# Mutating a nanobody against a RelE/StbE toxin

The target is the type II toxin-antitoxin system mRNA interferase toxin, RelE/StbE family, from Roseateles aquatilis.

Target sequence: MPAPRSVEWEESAEDLLAEILWRIRCDNEIAAERLNDDILSKLSIAACFPALYRESRRIEGAREIVVRPNFFVVYQVMPATIRVIDVVHARRDWPNPPAPSH

Starting nanobody, numbered sequentially along the chain: QVQLQESGGGLVQPGGSLRLSCAASGDTSRIILVGWYRQAPGHQRELVAVKIRRGAARYTESVKGRFTISRDNARKMVYLQMNSLKPEDTAVYYCNALKRGGGGTRLIEFDYWGQGTQVTVSS

In silico complex, binder last:
Amino acid sequence: MPAPRSVEWEESAEDLLAEILWRIRCDNEIAAERLNDDILSKLSIAACFPALYRESRRIEGAREIVVRPNFFVVYQVMPATIRVIDVVHARRDWPNPPAPSH
Amino acid sequence: QVQLQESGGGLVQPGGSLRLSCAASGDTSRIILVGWYRQAPGHQRELVAVKIRRGAARYTESVKGRFTISRDNARKMVYLQMNSLKPEDTAVYYCNALKRGGGGTRLIEFDYWGQGTQVTVSS
């Protein structure tokens, strides 16, 4: 069977993902685990079918996976990989990002 | 995969200082976030400090200005410098790590914990 593209992460996107999931987990472990699993599943699909998800209007040449209404992942398609370049969490029921003093 | 081992706990007088160490071994290259938690008898485990790679550290309010988390990636160490210790800081302190999964079975792996080190602040 043909191998799908591998998934790679820009360090800044990976750091942001980890922080978001960690914060969710502090309040709701089950929600964090479900989001964690859903992101992996959708990225695995994108690795197999890189053009499945919509094109980004923000970043030319990038695509967006809507994982939750207020949470999406931005990736670029490369010859052998898909590269996650951003994670966007638009908060409706989530506190604003913490003040720099926290 | 990743093993964490704390050290540096002990008995100290109020106002004193201790430095906790957390040695990481195994597949440490994908560790993204490290943290210190504590648990006093009869209480739930609570966050003390957390740090993402080269990002800013974050602290629970009761320890701000007194505790400092740091990483030494070359030595695969995480530290917690604890100054101006108070009796309410008495607890077992745990090191925790969060890493990216290597095999595609989990995106983020949350459950890497040390065994704990006791800190007792008493006159």
């Amino acid at each position: 069977m043909p191998a799908p593209r591998s998934v790679e992460w820009e360090e800044s996107a990976e750091d942001l993902l980890a922080e978001i999931l960690w914060r969710i987990r502090c309040d709701n472990e089950i929600a964090a685990e479900r989001l964690n699993d859903d992101i992996l599943s959708k990225l695995s699909i994108a690795a197999c079918f890189p053009a499945l998800y919509r094109e980004s209007r923000r970043i030319e040449g990038a695509r967006e996976i809507v994982v939750r209404p207020n949470f999406f992942v931005v990736y670029q398609v490369m010859p052998a990989t898909i590269r996650v370049i951003d994670v966007v969490h638009a908060r409706r029921d989530w506190p604003n990002p913490p003040a720099p003093s926290h | 995969q990743v093993q964490l081992q704390e050290s540096g706990g002990g008995l100290v007088q109020p106002g004193g200082s201790l430095r906790l160490s957390c040695a990481a071994s195994g597949d440490t290259s994908r560790i993204i976030l490290v943290g210190w938690y504590r648990q006093a008898p009869g209480h739930q485990r609570e966050l003390v400090a957390v740090k993402i790679r080269r990002g800013a550290a974050r602290y629970t309010e009761s320890v701000k200005g007194r505790f400092t988390i740091s990483r030494d990636n070359a030595r695969k160490m995480v530290y917690l410098q604890m100054n101006s210790l108070k009796p309410e800081d008495t607890a077992v302190y745990y090191c925790n790590a969060l890493k990216r999964g290597g095999g595609g079975t989990r995106l983020i792996e949350f459950d890497y914990w040390g065994q704990g080190t006791q800190v007792t602040v008493s006159s």

All structures and outcomes here are computed predictions, not laboratory measurements.

## G104T

Replacing glycine 104 in the binder's CDR3 with threonine leaves predicted affinity about the same. Either residue only grazes the target's L40, so the added side chain seems to have little to work with. The parent sequence, meaning the best design so far and the basis for the next mutant, stays as it is.

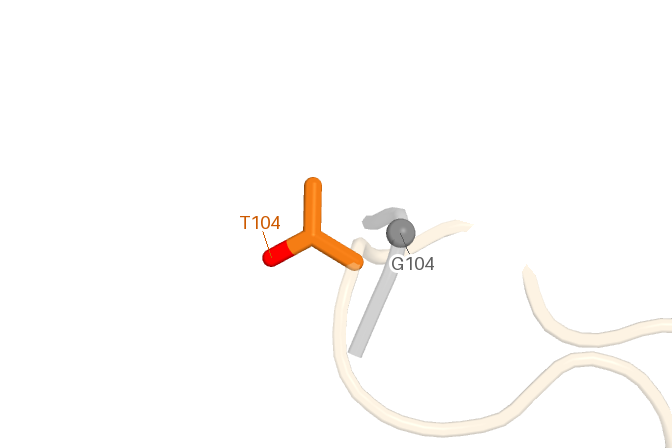
G104T, with the old residue in gray and the new one in orange; target residues, otherwise blue, are too distant to be drawn. In every panel, a dashed line is a polar contact in that particular model; the description keeps to bonds found in a majority of the models.

## F110H

The CDR3 mutant F110H is predicted to bind far worse. In the parent sequence, F110 rests against the target's L21, R25, E33 and N36; with histidine, the nanobody has no reliable placement on the target. Histidine keeps a ring but is smaller and more polar, which probably suits leucine and the carbon stems of its neighbors less well.

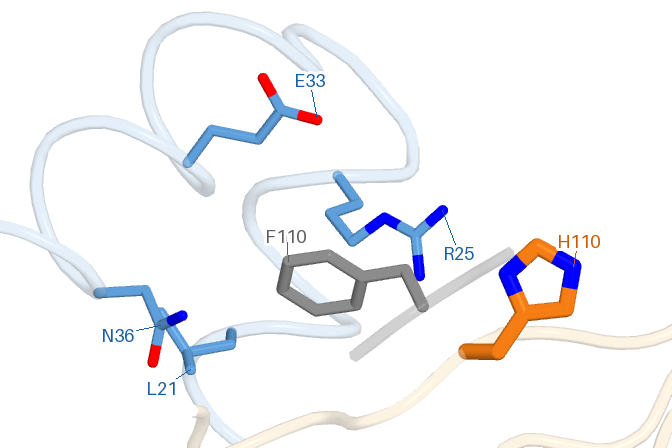
F110H beside target residues L21, R25, E33 and N36.

## G104S and F110S

With G104S and F110S together in CDR3, predicted affinity falls steeply. No dependable complex emerges, so there are no new contacts to inspect. The mutations are not tested separately, but losing the binder's F110 ring is the likelier cause: histidine also fares badly there, while position 104 tolerates threonine.

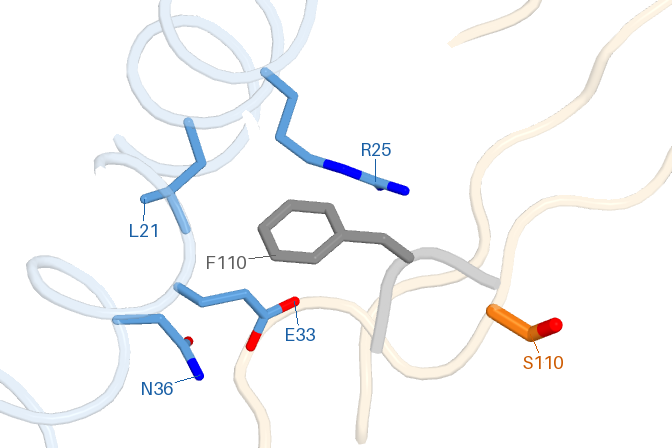
F110S with the target's L21, R25, E33 and N36.

## L33R and L98I

Pairing L33R in CDR1 with L98I in CDR3 is expected to hurt badly. Both original leucines touch the target's W22, and the mutant cannot be placed with confidence. Arginine brings a charge into a hydrophobic cluster, while isoleucine moves a branch closer to the backbone. Either could spoil the fit around the tryptophan.

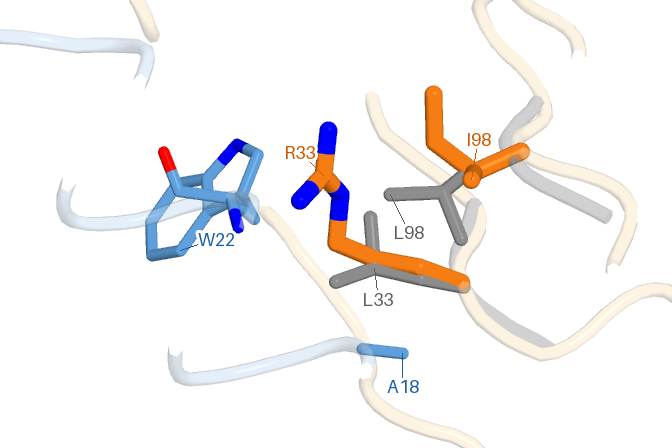
L33R and L98I laid onto the parent sequence's pose, with target residues A18 and W22.

## I32F

Predicted affinity falls sharply with I32F in CDR1. The isoleucine lies against a target helix at E14, D15 and A18, whereas the phenylalanine mutant finds no convincing binding arrangement. Both side chains are hydrophobic, so the likely problem is fitting a larger, rigid ring against the helix.

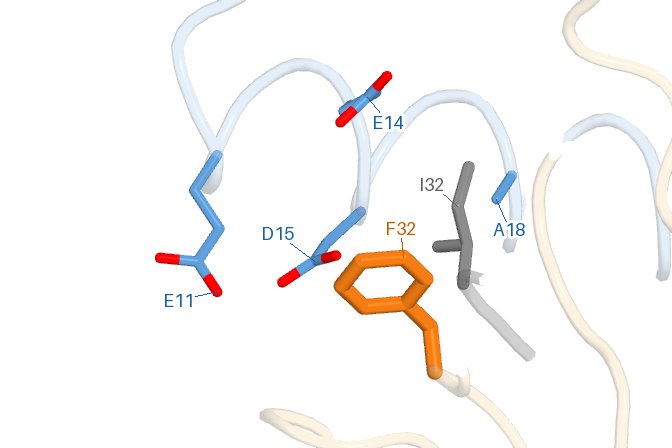
I32F next to target residues E11, E14, D15 and A18.

## L107I

Changing the binder's CDR3 leucine to its isomer, L107I, is expected to hurt a great deal. Leucine nestles against the target's W9, L17 and I39. Isoleucine keeps those partners and adds L40. Elsewhere, binder N96 gains a hydrogen bond to target R25, and binder F110 reaches target A32. These contacts do not explain the loss, a reminder that touching more residues need not mean a better fit.

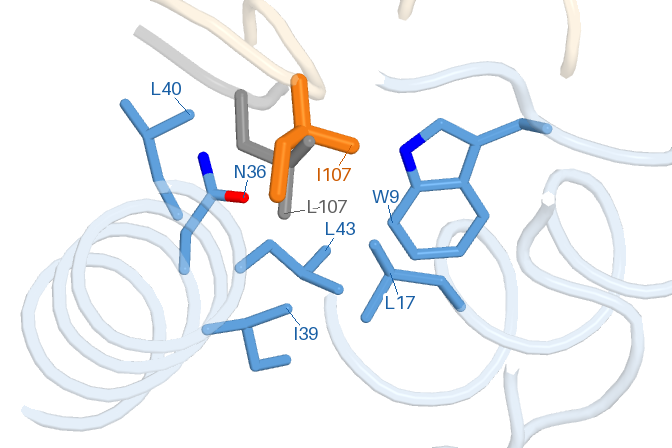
L107I among target residues W9, L17, N36, I39, L40 and L43.

## D111E

The D111E mutant, also in CDR3, is predicted to bind much worse. Aspartate forms a salt bridge with the target's R25 while sitting near its acidic E29 and E33. With glutamate, the binding geometry becomes uncertain. The charge is unchanged, so the extra length may misalign the bridge or bring the carboxylate closer to those acids.

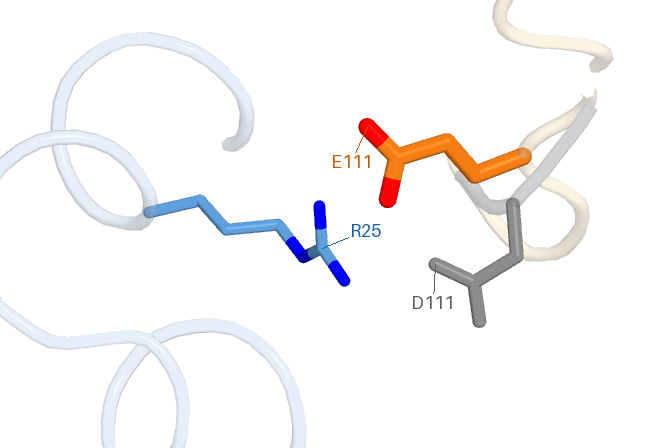
D111E laid onto the parent sequence's pose, with the target's R25.

## R58Y

Predicted affinity rises with R58Y in CDR2. Arginine makes a salt bridge with the target's E19, but also puts a positive charge near the target's R23. Tyrosine hydrogen-bonds to both, and lies against E19 and the target's loop at P98, A99 and P100. Binder R106 also gains a salt bridge with target D37.

A neutral ring with a hydroxyl plausibly suits this spot because it can engage opposite charges without repelling either. R58Y joins the parent sequence.

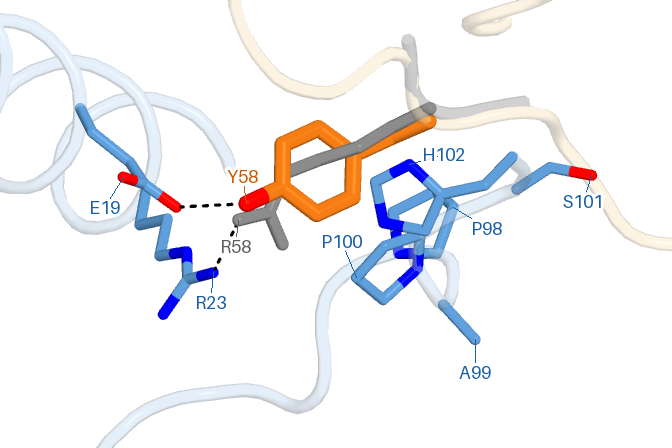
R58Y with target residues E19, R23 and P98 through H102.

## A57S and Y58E

Combining A57S and Y58E in CDR2 is expected to hurt severely. Binder A57 has a backbone-to-backbone hydrogen bond with target S101, whereas serine makes no lasting contact. Glutamate at 58 forms a salt bridge with target R23 but sits near the like charge of target E19. The tyrosine's packing disappears, and the nanobody shifts on the target.

This looks like the mirror image of arginine's charge conflict, although A57S may share the blame. The parent sequence keeps A57 and Y58.

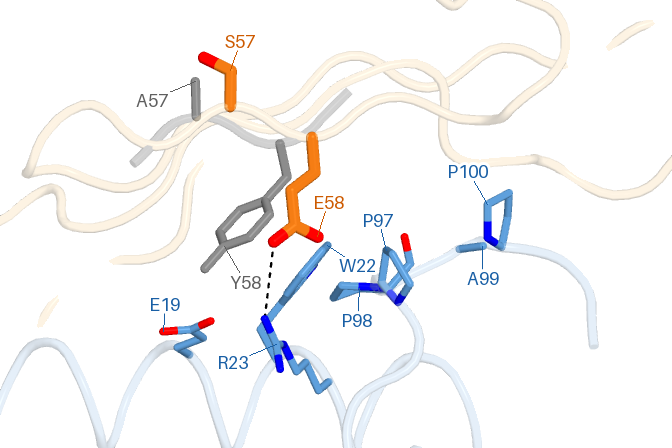
Y58E and A57S with target residues E19, W22, R23 and P97 through P100.

## L107Y

With L107Y in CDR3, the nanobody is predicted to bind far worse. Tyrosine still touches the target's W9 and L17, hydrogen-bonds to W9 and E14, and makes a backbone hydrogen bond with N36. However, it gives up target I39, and binder F110 loses its packing against target E33 and N36. The bulky ring may disturb the loop's fit more than the new bonds can repay.

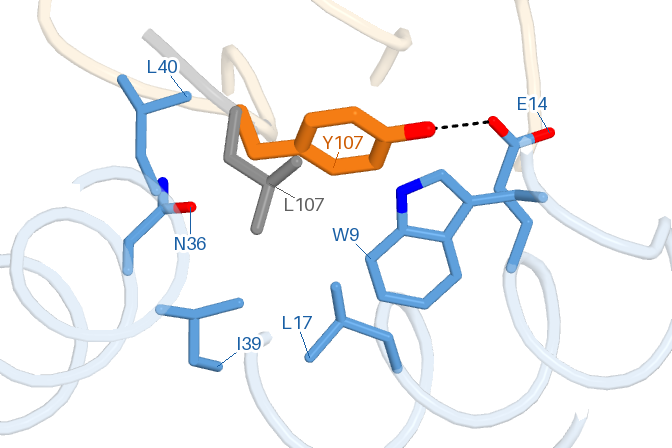
L107Y among target residues W9, E14, L17, N36, I39 and L40.

## L107M

Predicted affinity falls with L107M, though less than with tyrosine. Methionine keeps the target's W9 and I39 but trades L17 for L40, and binder F110 loses contact with target N36. Taken with isoleucine and tyrosine, this suggests that the patch favors leucine's particular shape as well as its hydrophobicity.

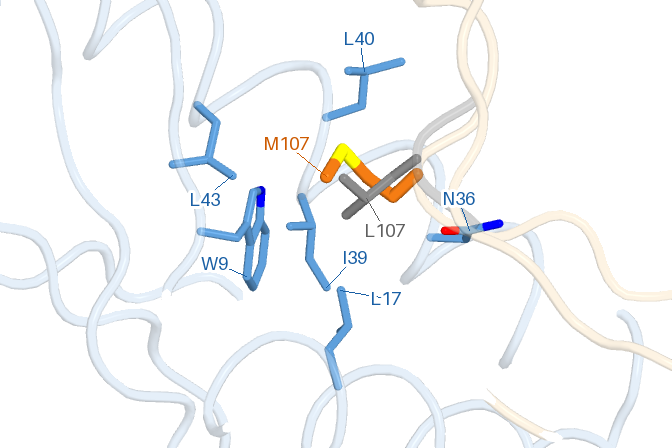
L107M with the target's W9, L17, N36, I39, L40 and L43.

## R53F and I108A

The mutant carrying R53F in CDR2 and I108A in CDR3 is predicted to bind much worse. In the parent sequence, R53 lies along the target's E11 and D15 and forms salt bridges with E14 and D15. Binder I108 covers target L17 and L21, with a backbone hydrogen bond to N36.

The mutant yields no trustworthy complex. One mutation removes a complementary charge and the other trims hydrophobic surface, and their effects cannot be separated.

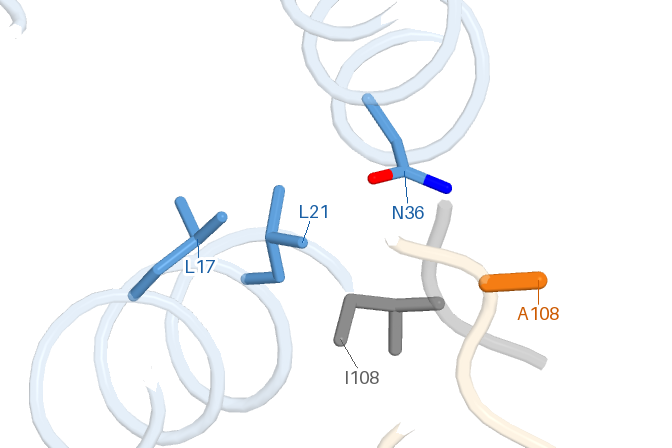
I108A beside target residues L17, L21 and N36.

## G55R and L98W

Together, G55R in CDR2 and L98W in CDR3 are expected to help. Glycine 55 has no stable partner, while arginine stretches along the target's D15 and E19 and forms a salt bridge with E19. Binder L98 only brushes target A18 and W22 in the current parent sequence, whereas tryptophan presses against L21, W22 and R25.

The neighbors adjust too: binder I52 gains target A18 and binder Y58 gains target W22, while binder I32 loses target D15 and A18. Both the added charge and the broader ring are plausible contributors, but neither is tested alone. Both mutations enter the parent sequence.

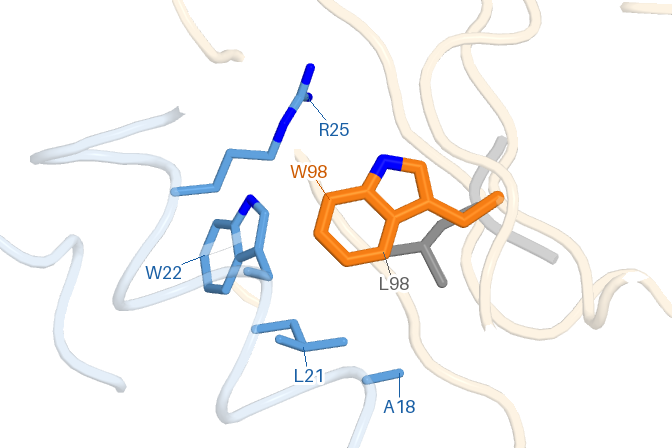
L98W with target residues A18, L21, W22 and R25.

## S29D and I52V

Predicted affinity hardly moves with S29D in CDR1 and I52V in CDR2. Position 29 makes no consistent target contact as either residue. Isoleucine 52 touches the target's D15, A18 and E19, and the shorter valine keeps only D15. Binder R55 picks up target L16, while binder R100 loses target W9. These changes may be minor or may offset each other, and neither mutation is kept.

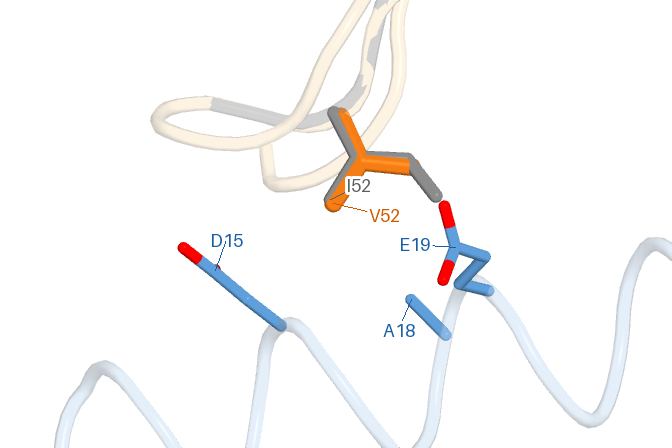
I52V beside target residues D15, A18 and E19.

## I52V and G104E

When I52V comes with G104E in CDR3, the mutant is predicted to bind about as well as the parent sequence. This time valine retains the target's D15, A18 and E19, and glutamate, like glycine, only skims target L40. Binder I32 regains target A18, and binder R55 reaches target L16. Both mutated positions appear to allow some variation, but the parent sequence is unchanged.

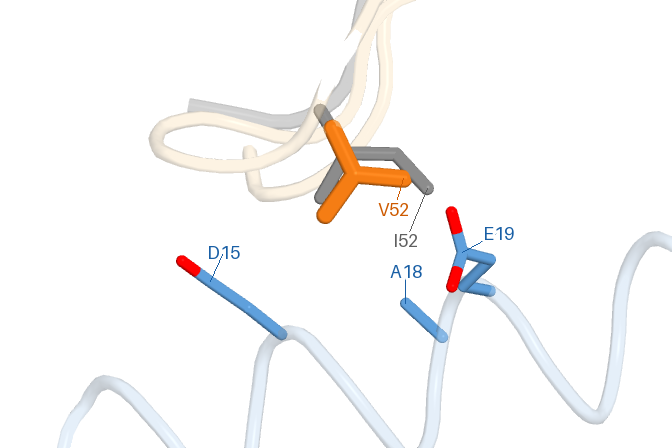
I52V in this mutant, with the target's D15, A18 and E19.

## R54N and L107D

R54N in CDR2 plus L107D in CDR3 is expected to hurt greatly. Asparagine replaces a salt bridge to the target's E11 with a hydrogen bond, and adds a backbone hydrogen bond to D15. Aspartate at 107 abandons the target's W9, L17 and I39, touching L40 and sitting near the like-charged D37. Binder R106 loses its bridge to that same D37, and binder I108 loses target L21.

Putting a charge in place of such a sensitive leucine is probably costly, though R54N may contribute. Neither is carried forward.

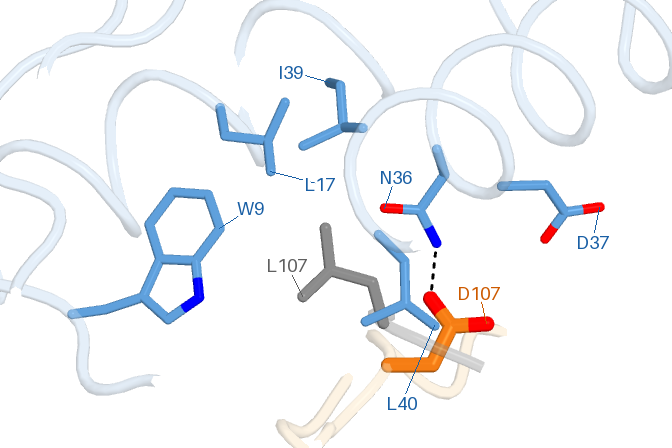
L107D among target residues W9, L17, N36, D37, I39 and L40.

## The resulting design: G55R, R58Y and L98W

The best design carries G55R, R58Y and L98W. It is predicted to bind far better than the starting nanobody, and its interface is modelled with confidence.

Final sequence: QVQLQESGGGLVQPGGSLRLSCAASGDTSRIILVGWYRQAPGHQRELVAVKIRRRAAYYTESVKGRFTISRDNARKMVYLQMNSLKPEDTAVYYCNAWKRGGGGTRLIEFDYWGQGTQVTVSS

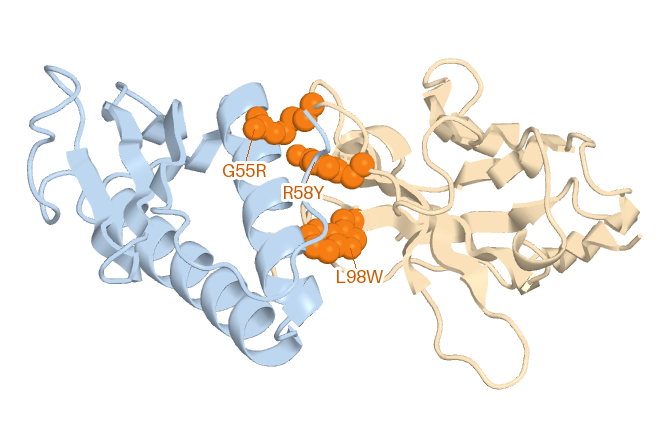
The whole final complex, with the target in pale blue, the binder in pale orange and the G55R, R58Y and L98W side chains as orange spheres.

## What this target wants from a binder

The predictions favor a closely fitted hydrophobic center. Binder L107 meets the target's W9, L17 and I39, with binder I108 and F110 extending the cover across target L21. Position 107 prefers leucine to every alternative tried, and 110 prefers phenylalanine to smaller, polar residues. The target's W22 is surrounded by binder L33, L47, V50, Y58 and W98, so nonpolar and aromatic side chains are favored there.

Around that center, the predictions favor matched charges. Binder arginines at 53, 54, 55 and 100 face the target's acidic E11, E14, D15 and E19, although the benefit of R55 is seen only together with W98. Binder R106 pairs with target E33 and D37, and a short aspartate at 111 pairs with target R25. Between the target's oppositely charged E19 and R23, neutral tyrosine does best of the residues tried at binder position 58.

The changes to avoid in the binder are a bulky ring at 32, a charge at 58, polar replacements at 110, and even conservative swaps such as L107I and D111E. Paired mutations also suggest caution about charging L33, removing the arginines at 53 and 54, or shrinking I108. Binder positions 29, 52 and 104 tolerate the substitutions tried, with no predicted gain in affinity.